# Nanobody substitutions against a Dellaglioa ASCH domain-containing protein

The target is an ASCH domain-containing protein from Dellaglioa.

Target sequence: MTIYEYWQAFKKANNIEHDNYDAWAFGATKKTSLELGQLVLDGLKTATSSAYGLYFDEEPMPKVGDYNVIVDYKDNPMAITKTTKVYTTPYNEVTEAHAFLEGEGDRTLAYWRSVHQPFFEEDLESVNKKFDETMPVLCEEFELVFPTETTEA

Starting nanobody, numbered sequentially rather than by an antibody scheme: QVQLVETGGGSVQAGDSLTLSCAASERISDFSVIGWYRQVPGKEREPVAALFTRSGSTNYADSVEGRFTISRDNAKNTMYLRMSSLKPEDTAVYYCAARRGLGGRGYRDYWGQGTQVTVSS

Every structure and effect described here comes from computer prediction, and none has been measured.

## E26Q + F52L

The calculation strongly disfavors this pair, so the starting sequence remains the current lead. In the binder's CDR1, Gln26 removes a like charge near target Asp75 but finds no stable partner. In CDR2, Phe52 lies against target Glu58 and Glu59, whereas Leu52 only grazes Glu58. Losing the broad ring may outweigh any charge relief, though the substitutions are not separated.

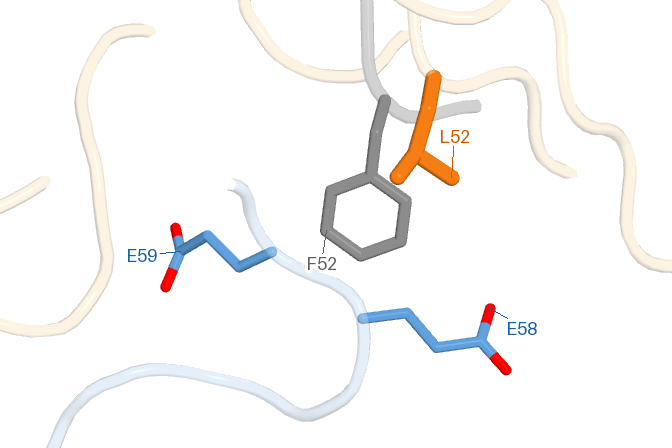
F52L beside target Glu58 and Glu59, with the old side chain gray, the new one orange and target residues blue. Throughout, dashed lines are the polar contacts of just the one model drawn; the text follows the consensus of the predictions, so the two can differ.

## I34V

This CDR1 substitution is predicted to be beneficial and is carried forward. Neither isoleucine nor valine keeps hold of the target, so contacts do not explain the gain. The smaller side chain may subtly adjust the nanobody's own packing.

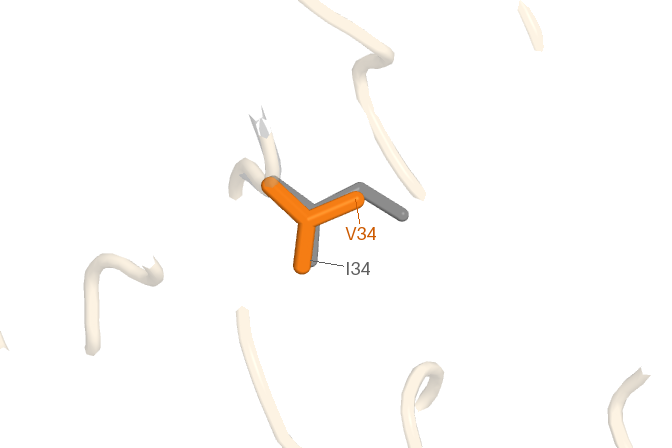
I34V, with no target residue close enough to draw.

## R100N + G103Y + R105M

Predicted affinity falls sharply with these CDR3 substitutions, and no reliable complex emerges. In the current lead, Arg100 and Arg105 form salt bridges with target Asp75 and Glu140, respectively, while the Gly103 backbone hydrogen-bonds to target Glu59. Neutral replacements cannot supply those bridges, and tyrosine may crowd the loop, but individual effects are unresolved.

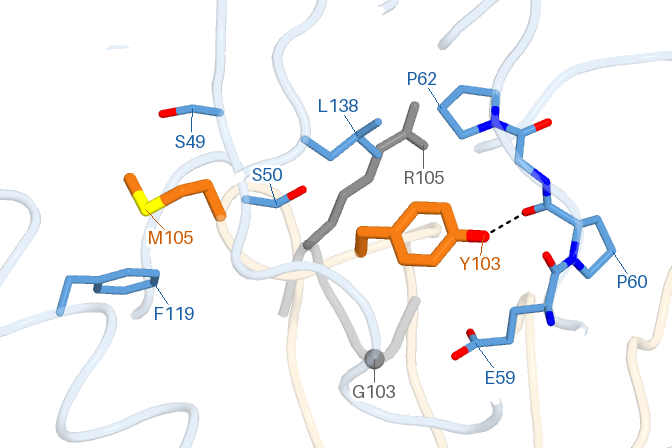
R105M and G103Y among target residues including Ser50, Glu59, Pro62 and Phe119.

## S29D + S32A + R108K

This variant is favored by the calculation and becomes the current lead. CDR1 positions 29 and 32 have no lasting target contact before or after. In CDR3, Lys108 keeps arginine's hydrogen bond to the target Tyr73 backbone but gives up the Asp75 salt bridge. Binder Asp30 newly meets target Ile3, perhaps through a CDR1 adjustment, although no single substitution can take the credit.

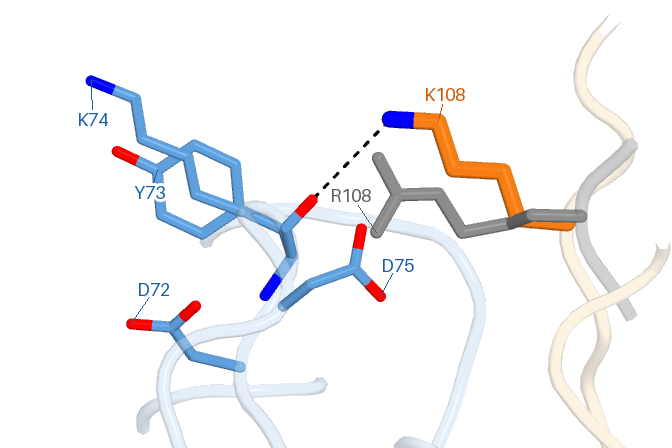
R108K near target Asp72, Tyr73, Lys74 and Asp75.

## F52E + R99K + R105P

The combination is predicted to be severely damaging and leaves the binding mode uncertain. Glu52 would replace a ring with negative charge beside target Glu58 and Glu59. In CDR3, Arg99 only brushes target Phe56, but Arg105 rests against target Trp24 and Pro62 and pairs with Glu140. Proline would remove that charge and constrain the backbone.

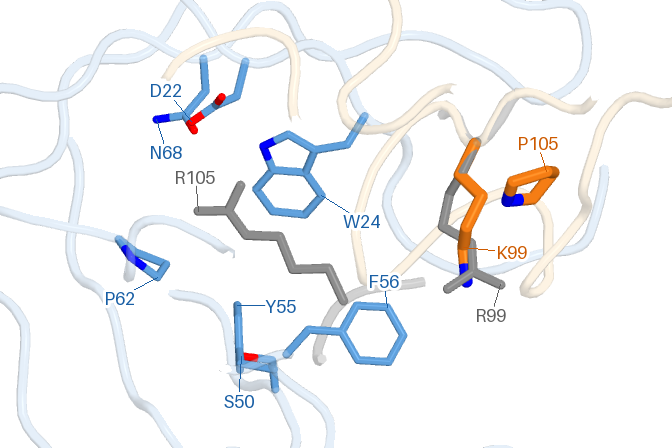
R105P and R99K laid onto the earlier pose, near target Trp24, Phe56 and Pro62.

## R99K

On its own, R99K is predicted to diminish binding and is dropped. The faint contact with target Phe56 disappears, and although binder Tyr107 reaches target Ala28, the backbone hydrogen bond between binder Gly104 and target Ala51 is lost. Since the charge is conserved, arginine's shape may help support CDR3.

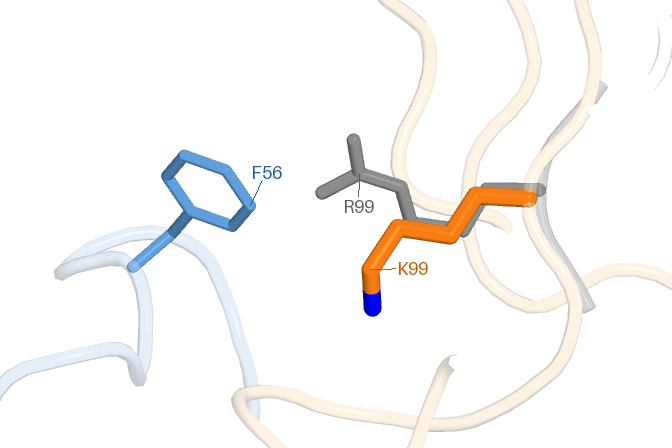
R99K beside target Phe56.

## E26K + L102H

These substitutions are predicted to be strongly deleterious. Lys26 loses glutamate's marginal contact with target Ile3. In CDR3, Leu102 nestles among target Tyr55, Glu59 and Pro62, whereas His102 retains only Glu59, adding a hydrogen bond to it. The binder Gly104 bond also goes. A polar contact seems a poor trade for leucine's hydrophobic fit.

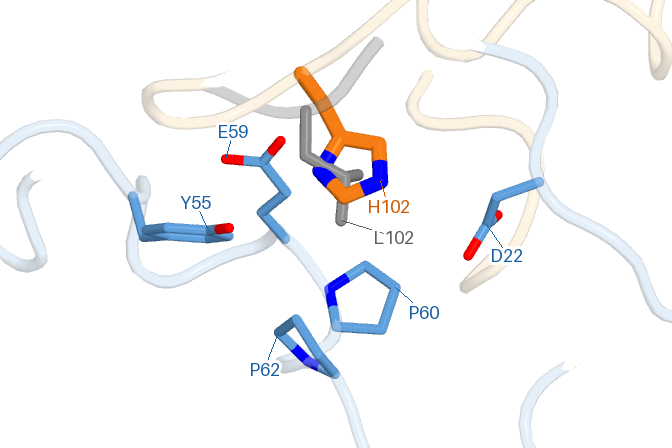
L102H near target Tyr55, Glu59 and Pro62.

## R99I

The calculation disfavors isoleucine here. Like lysine, it has no persistent target contact, and a new hydrogen bond from binder Ser55 to the target Glu58 backbone does not compensate. Both a charged and a hydrophobic replacement thus trail arginine, suggesting a structural role that its light touch on target Phe56 understates.

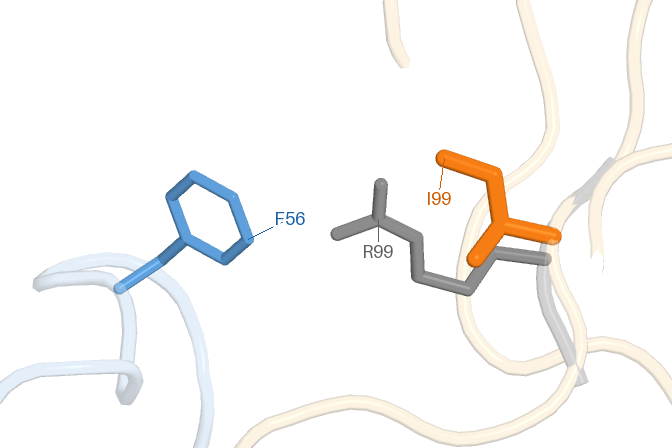
R99I beside target Phe56.

## F52M

Predicted affinity drops steeply with this single substitution. Met52 still meets target Glu59 but loses Glu58. A flat, rigid ring probably covers the aliphatic parts of both glutamates better than a flexible chain, so hydrophobicity alone appears insufficient.

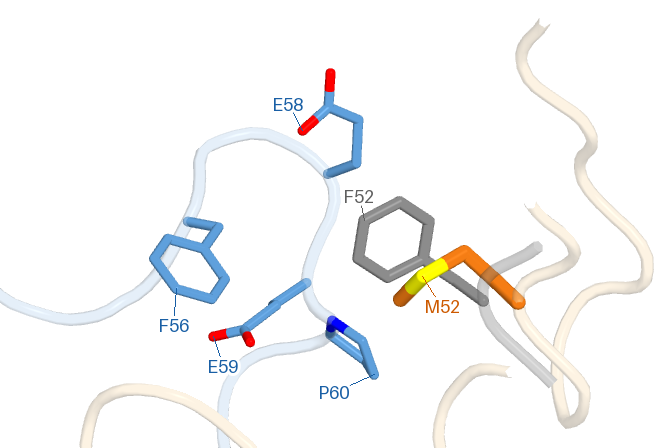
F52M near target Phe56, Glu58, Glu59 and Pro60.

## L102M + R105W

This variant is heavily disfavored by the calculation. The binder shifts, with Trp105 lying against target Thr32, Val115 and Phe119 instead of arginine's partners Trp24, Pro62 and Glu140. Met102 keeps only target Glu59, and the binder Gly104 bond breaks. Packing gained elsewhere apparently cannot replace the original CDR3 fit.

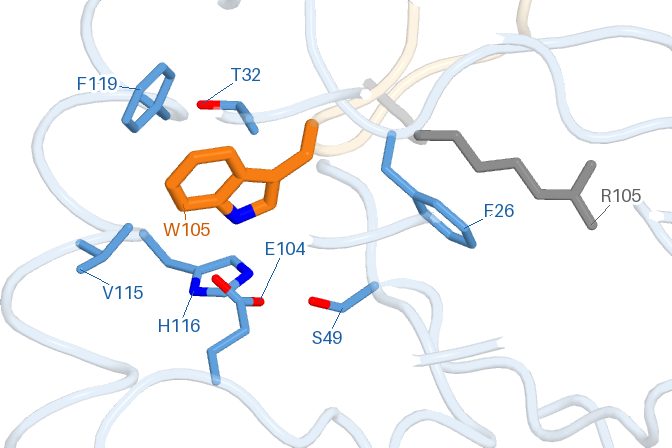
R105W with the old binder laid onto the new pose, near target Thr32, Val115 and Phe119.

## D30S

Serine at this CDR1 position is predicted to be highly damaging. Asp30 sits against target Ile3 and Tyr21 and hydrogen-bonds to the latter, while Ser30 merely skims target Tyr4, Tyr21 and Ala23. The binder Gly104 bond is lost too, hinting that Asp30 helps seat the whole nanobody.

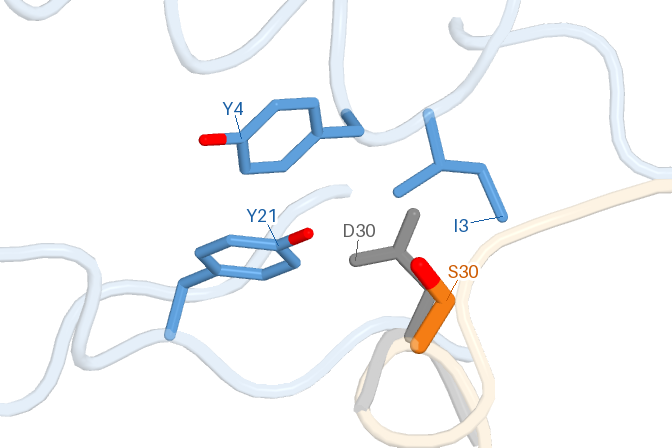
D30S beside target Ile3, Tyr4 and Tyr21.

## D30S + F52Y

This pair is predicted to diminish binding greatly. Here Ser30 does hydrogen-bond to target Tyr21, yet aspartate's packing and the binder Gly104 bond are still missing, so a hydrogen bond at position 30 seems insufficient. Tyr52 preserves the contacts with target Glu58 and Glu59. Because D30S alone carries a large penalty, tyrosine's own effect is unknown.

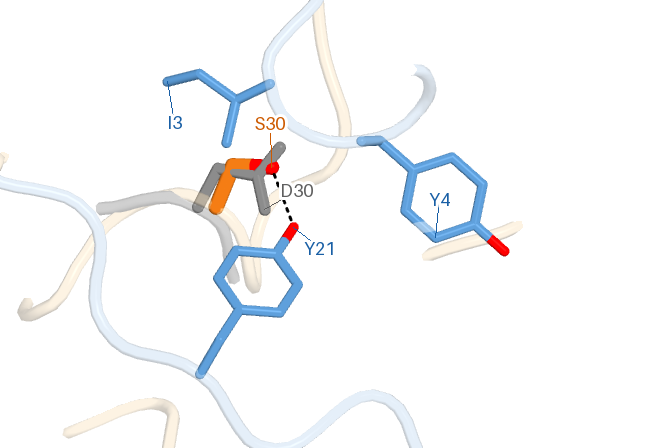
D30S in the variant containing F52Y, beside target Ile3, Tyr4 and Tyr21.

## R27L + D30V + F52I

The calculation strongly disfavors this trio and cannot place it convincingly. In CDR1, it replaces Arg27, which leans on target Tyr4, and Asp30, whose hydrogen bond to target Tyr21 valine cannot reproduce. Ile52 also removes the ring beside target Glu58 and Glu59. Any of these may contribute.

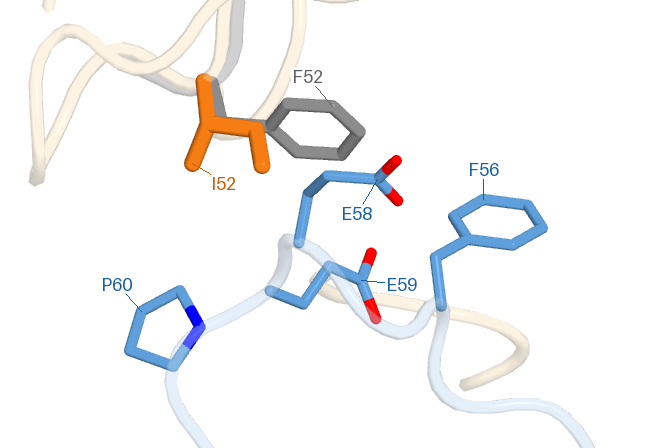
F52I laid onto the earlier pose, near target Phe56, Glu58 and Glu59.

## R54Q + L102F + G103A

Predicted affinity falls, and the current lead stays. In CDR2, Gln54 trades arginine's salt bridges with target Asp22 and Asp66 for a hydrogen bond to the Tyr21 backbone. Phe102 exchanges target Tyr55 and Pro62 for Asp22 and Pro60, while Ala103 keeps its backbone bond to target Glu59 and touches Phe56. The binder Gly104 bond disappears, possibly because the added bulk displaces CDR3.

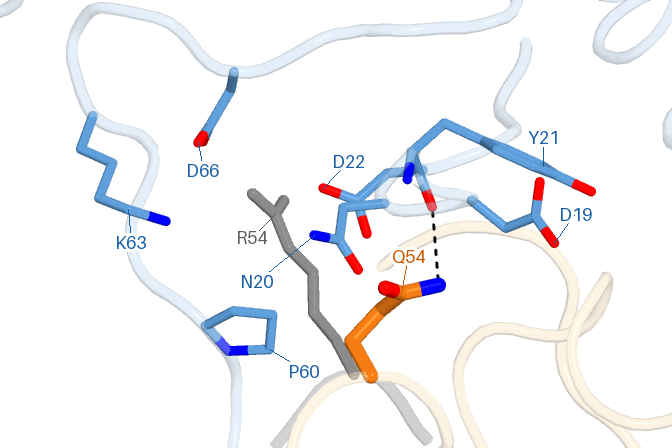
R54Q near target Tyr21, Asp22, Lys63 and Asp66.

## R54I + Y107G

This pair is predicted to boost binding and is carried forward. Ile54 gives up the salt bridges with target Asp22 and Asp66, but ends the like-charge approach to Lys63 and fits against Asp22 and Pro60. Binder Val33 now reaches target Phe56, and binder Ser55 and Ser57 engage target Glu58, suggesting that CDR2 settles closer. CDR3 position 107 has no steady contact either way, but glycine could help indirectly, so the credit cannot be divided.

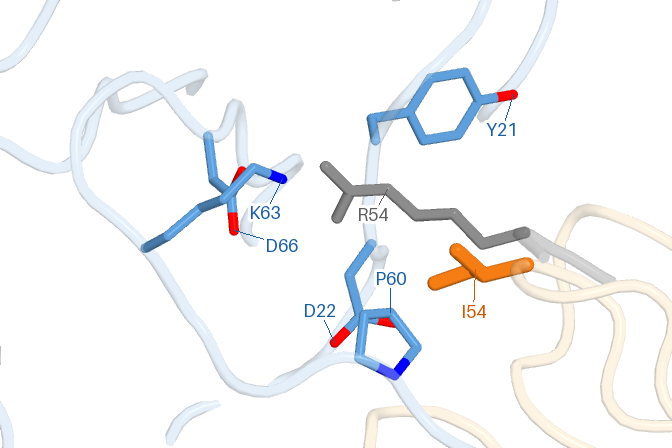
R54I near target Asp22, Pro60, Lys63 and Asp66.

## R100Y + G104L

These CDR3 substitutions are predicted to be severely deleterious, with no dependable binding mode. Arg100 lies along target Ala23 and Trp24 and pairs with Asp75, a salt bridge tyrosine cannot make. Gly104 bonds backbone to backbone with target Ala51, an approach that may leave no room for leucine.

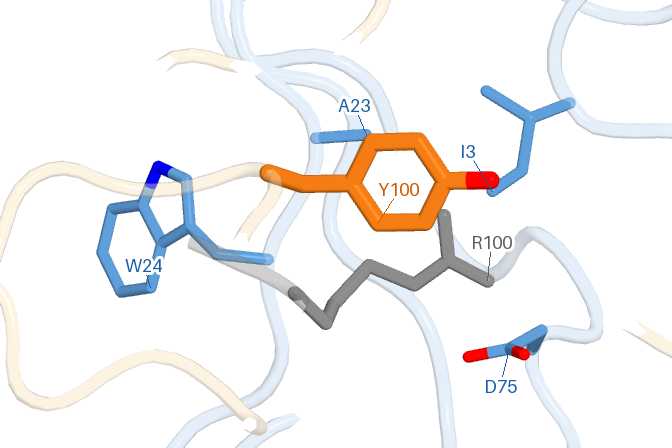
R100Y near target Ile3, Ala23, Trp24 and Asp75.

## F52W + G101D

Predicted affinity plunges, and the variant cannot be positioned with confidence. Phe52 now touches target Phe56 as well as Glu58 and Glu59, and tryptophan may overfill that space. In CDR3, Gly101 shares a backbone hydrogen bond with target Ala23, so aspartate would add bulk and negative charge near target Asp22. Either could be responsible.

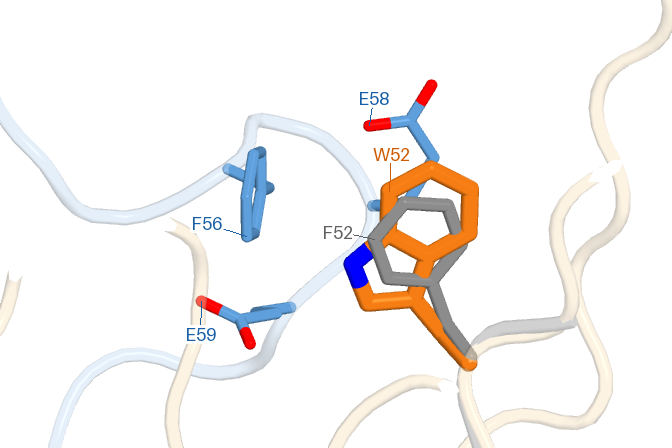
F52W laid onto the earlier pose, near target Phe56, Glu58 and Glu59.

## What the predictions favor against this target

The best design carries S29D + S32A + I34V + R54I + Y107G + R108K. It is predicted to bind far better than the starting nanobody, with a confidently modelled interface.

Final sequence: QVQLVETGGGSVQAGDSLTLSCAASERIDDFAVVGWYRQVPGKEREPVAALFTISGSTNYADSVEGRFTISRDNAKNTMYLRMSSLKPEDTAVYYCAARRGLGGRGGKDYWGQGTQVTVSS

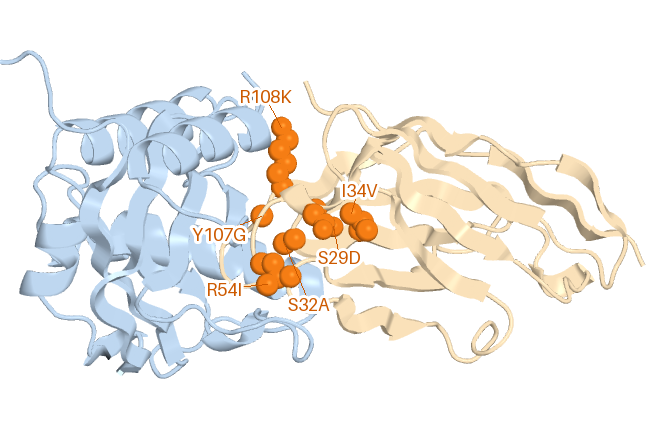
The final complex, with the target pale blue, the binder pale orange and side chains that differ from the start as orange spheres.

The predictions favor a CDR3 that combines positive charge with close backbone contact. Binder Arg100 pairs with target Asp75, and Arg105 with target Asp22 and Glu140, while both lie against Trp24. Leu102 provides a hydrophobic fit by target Tyr55 and Pro62. Binder Gly101, Gly103 and Gly104 bond through their backbones to target Ala23, Glu59 and Ala51, respectively. Most evidence for these positions comes from combined substitutions.

Single substitutions give firmer support for retaining binder Phe52, whose ring covers target Phe56, Glu58 and Glu59; Asp30, against target Ile3 and Tyr21; and Arg99, despite its minimal contact. Valine is preferred to isoleucine at binder position 34. Not every salt bridge appears necessary, since the favored variants include hydrophobic Ile54 beside target Pro60 and a Lys108 that no longer pairs with Asp75.

The calculations argue against replacing the Phe52 ring with a nonaromatic side chain, shortening Asp30 to serine, neutralizing Arg100 or Arg105, or crowding the CDR3 glycines that bond to the target.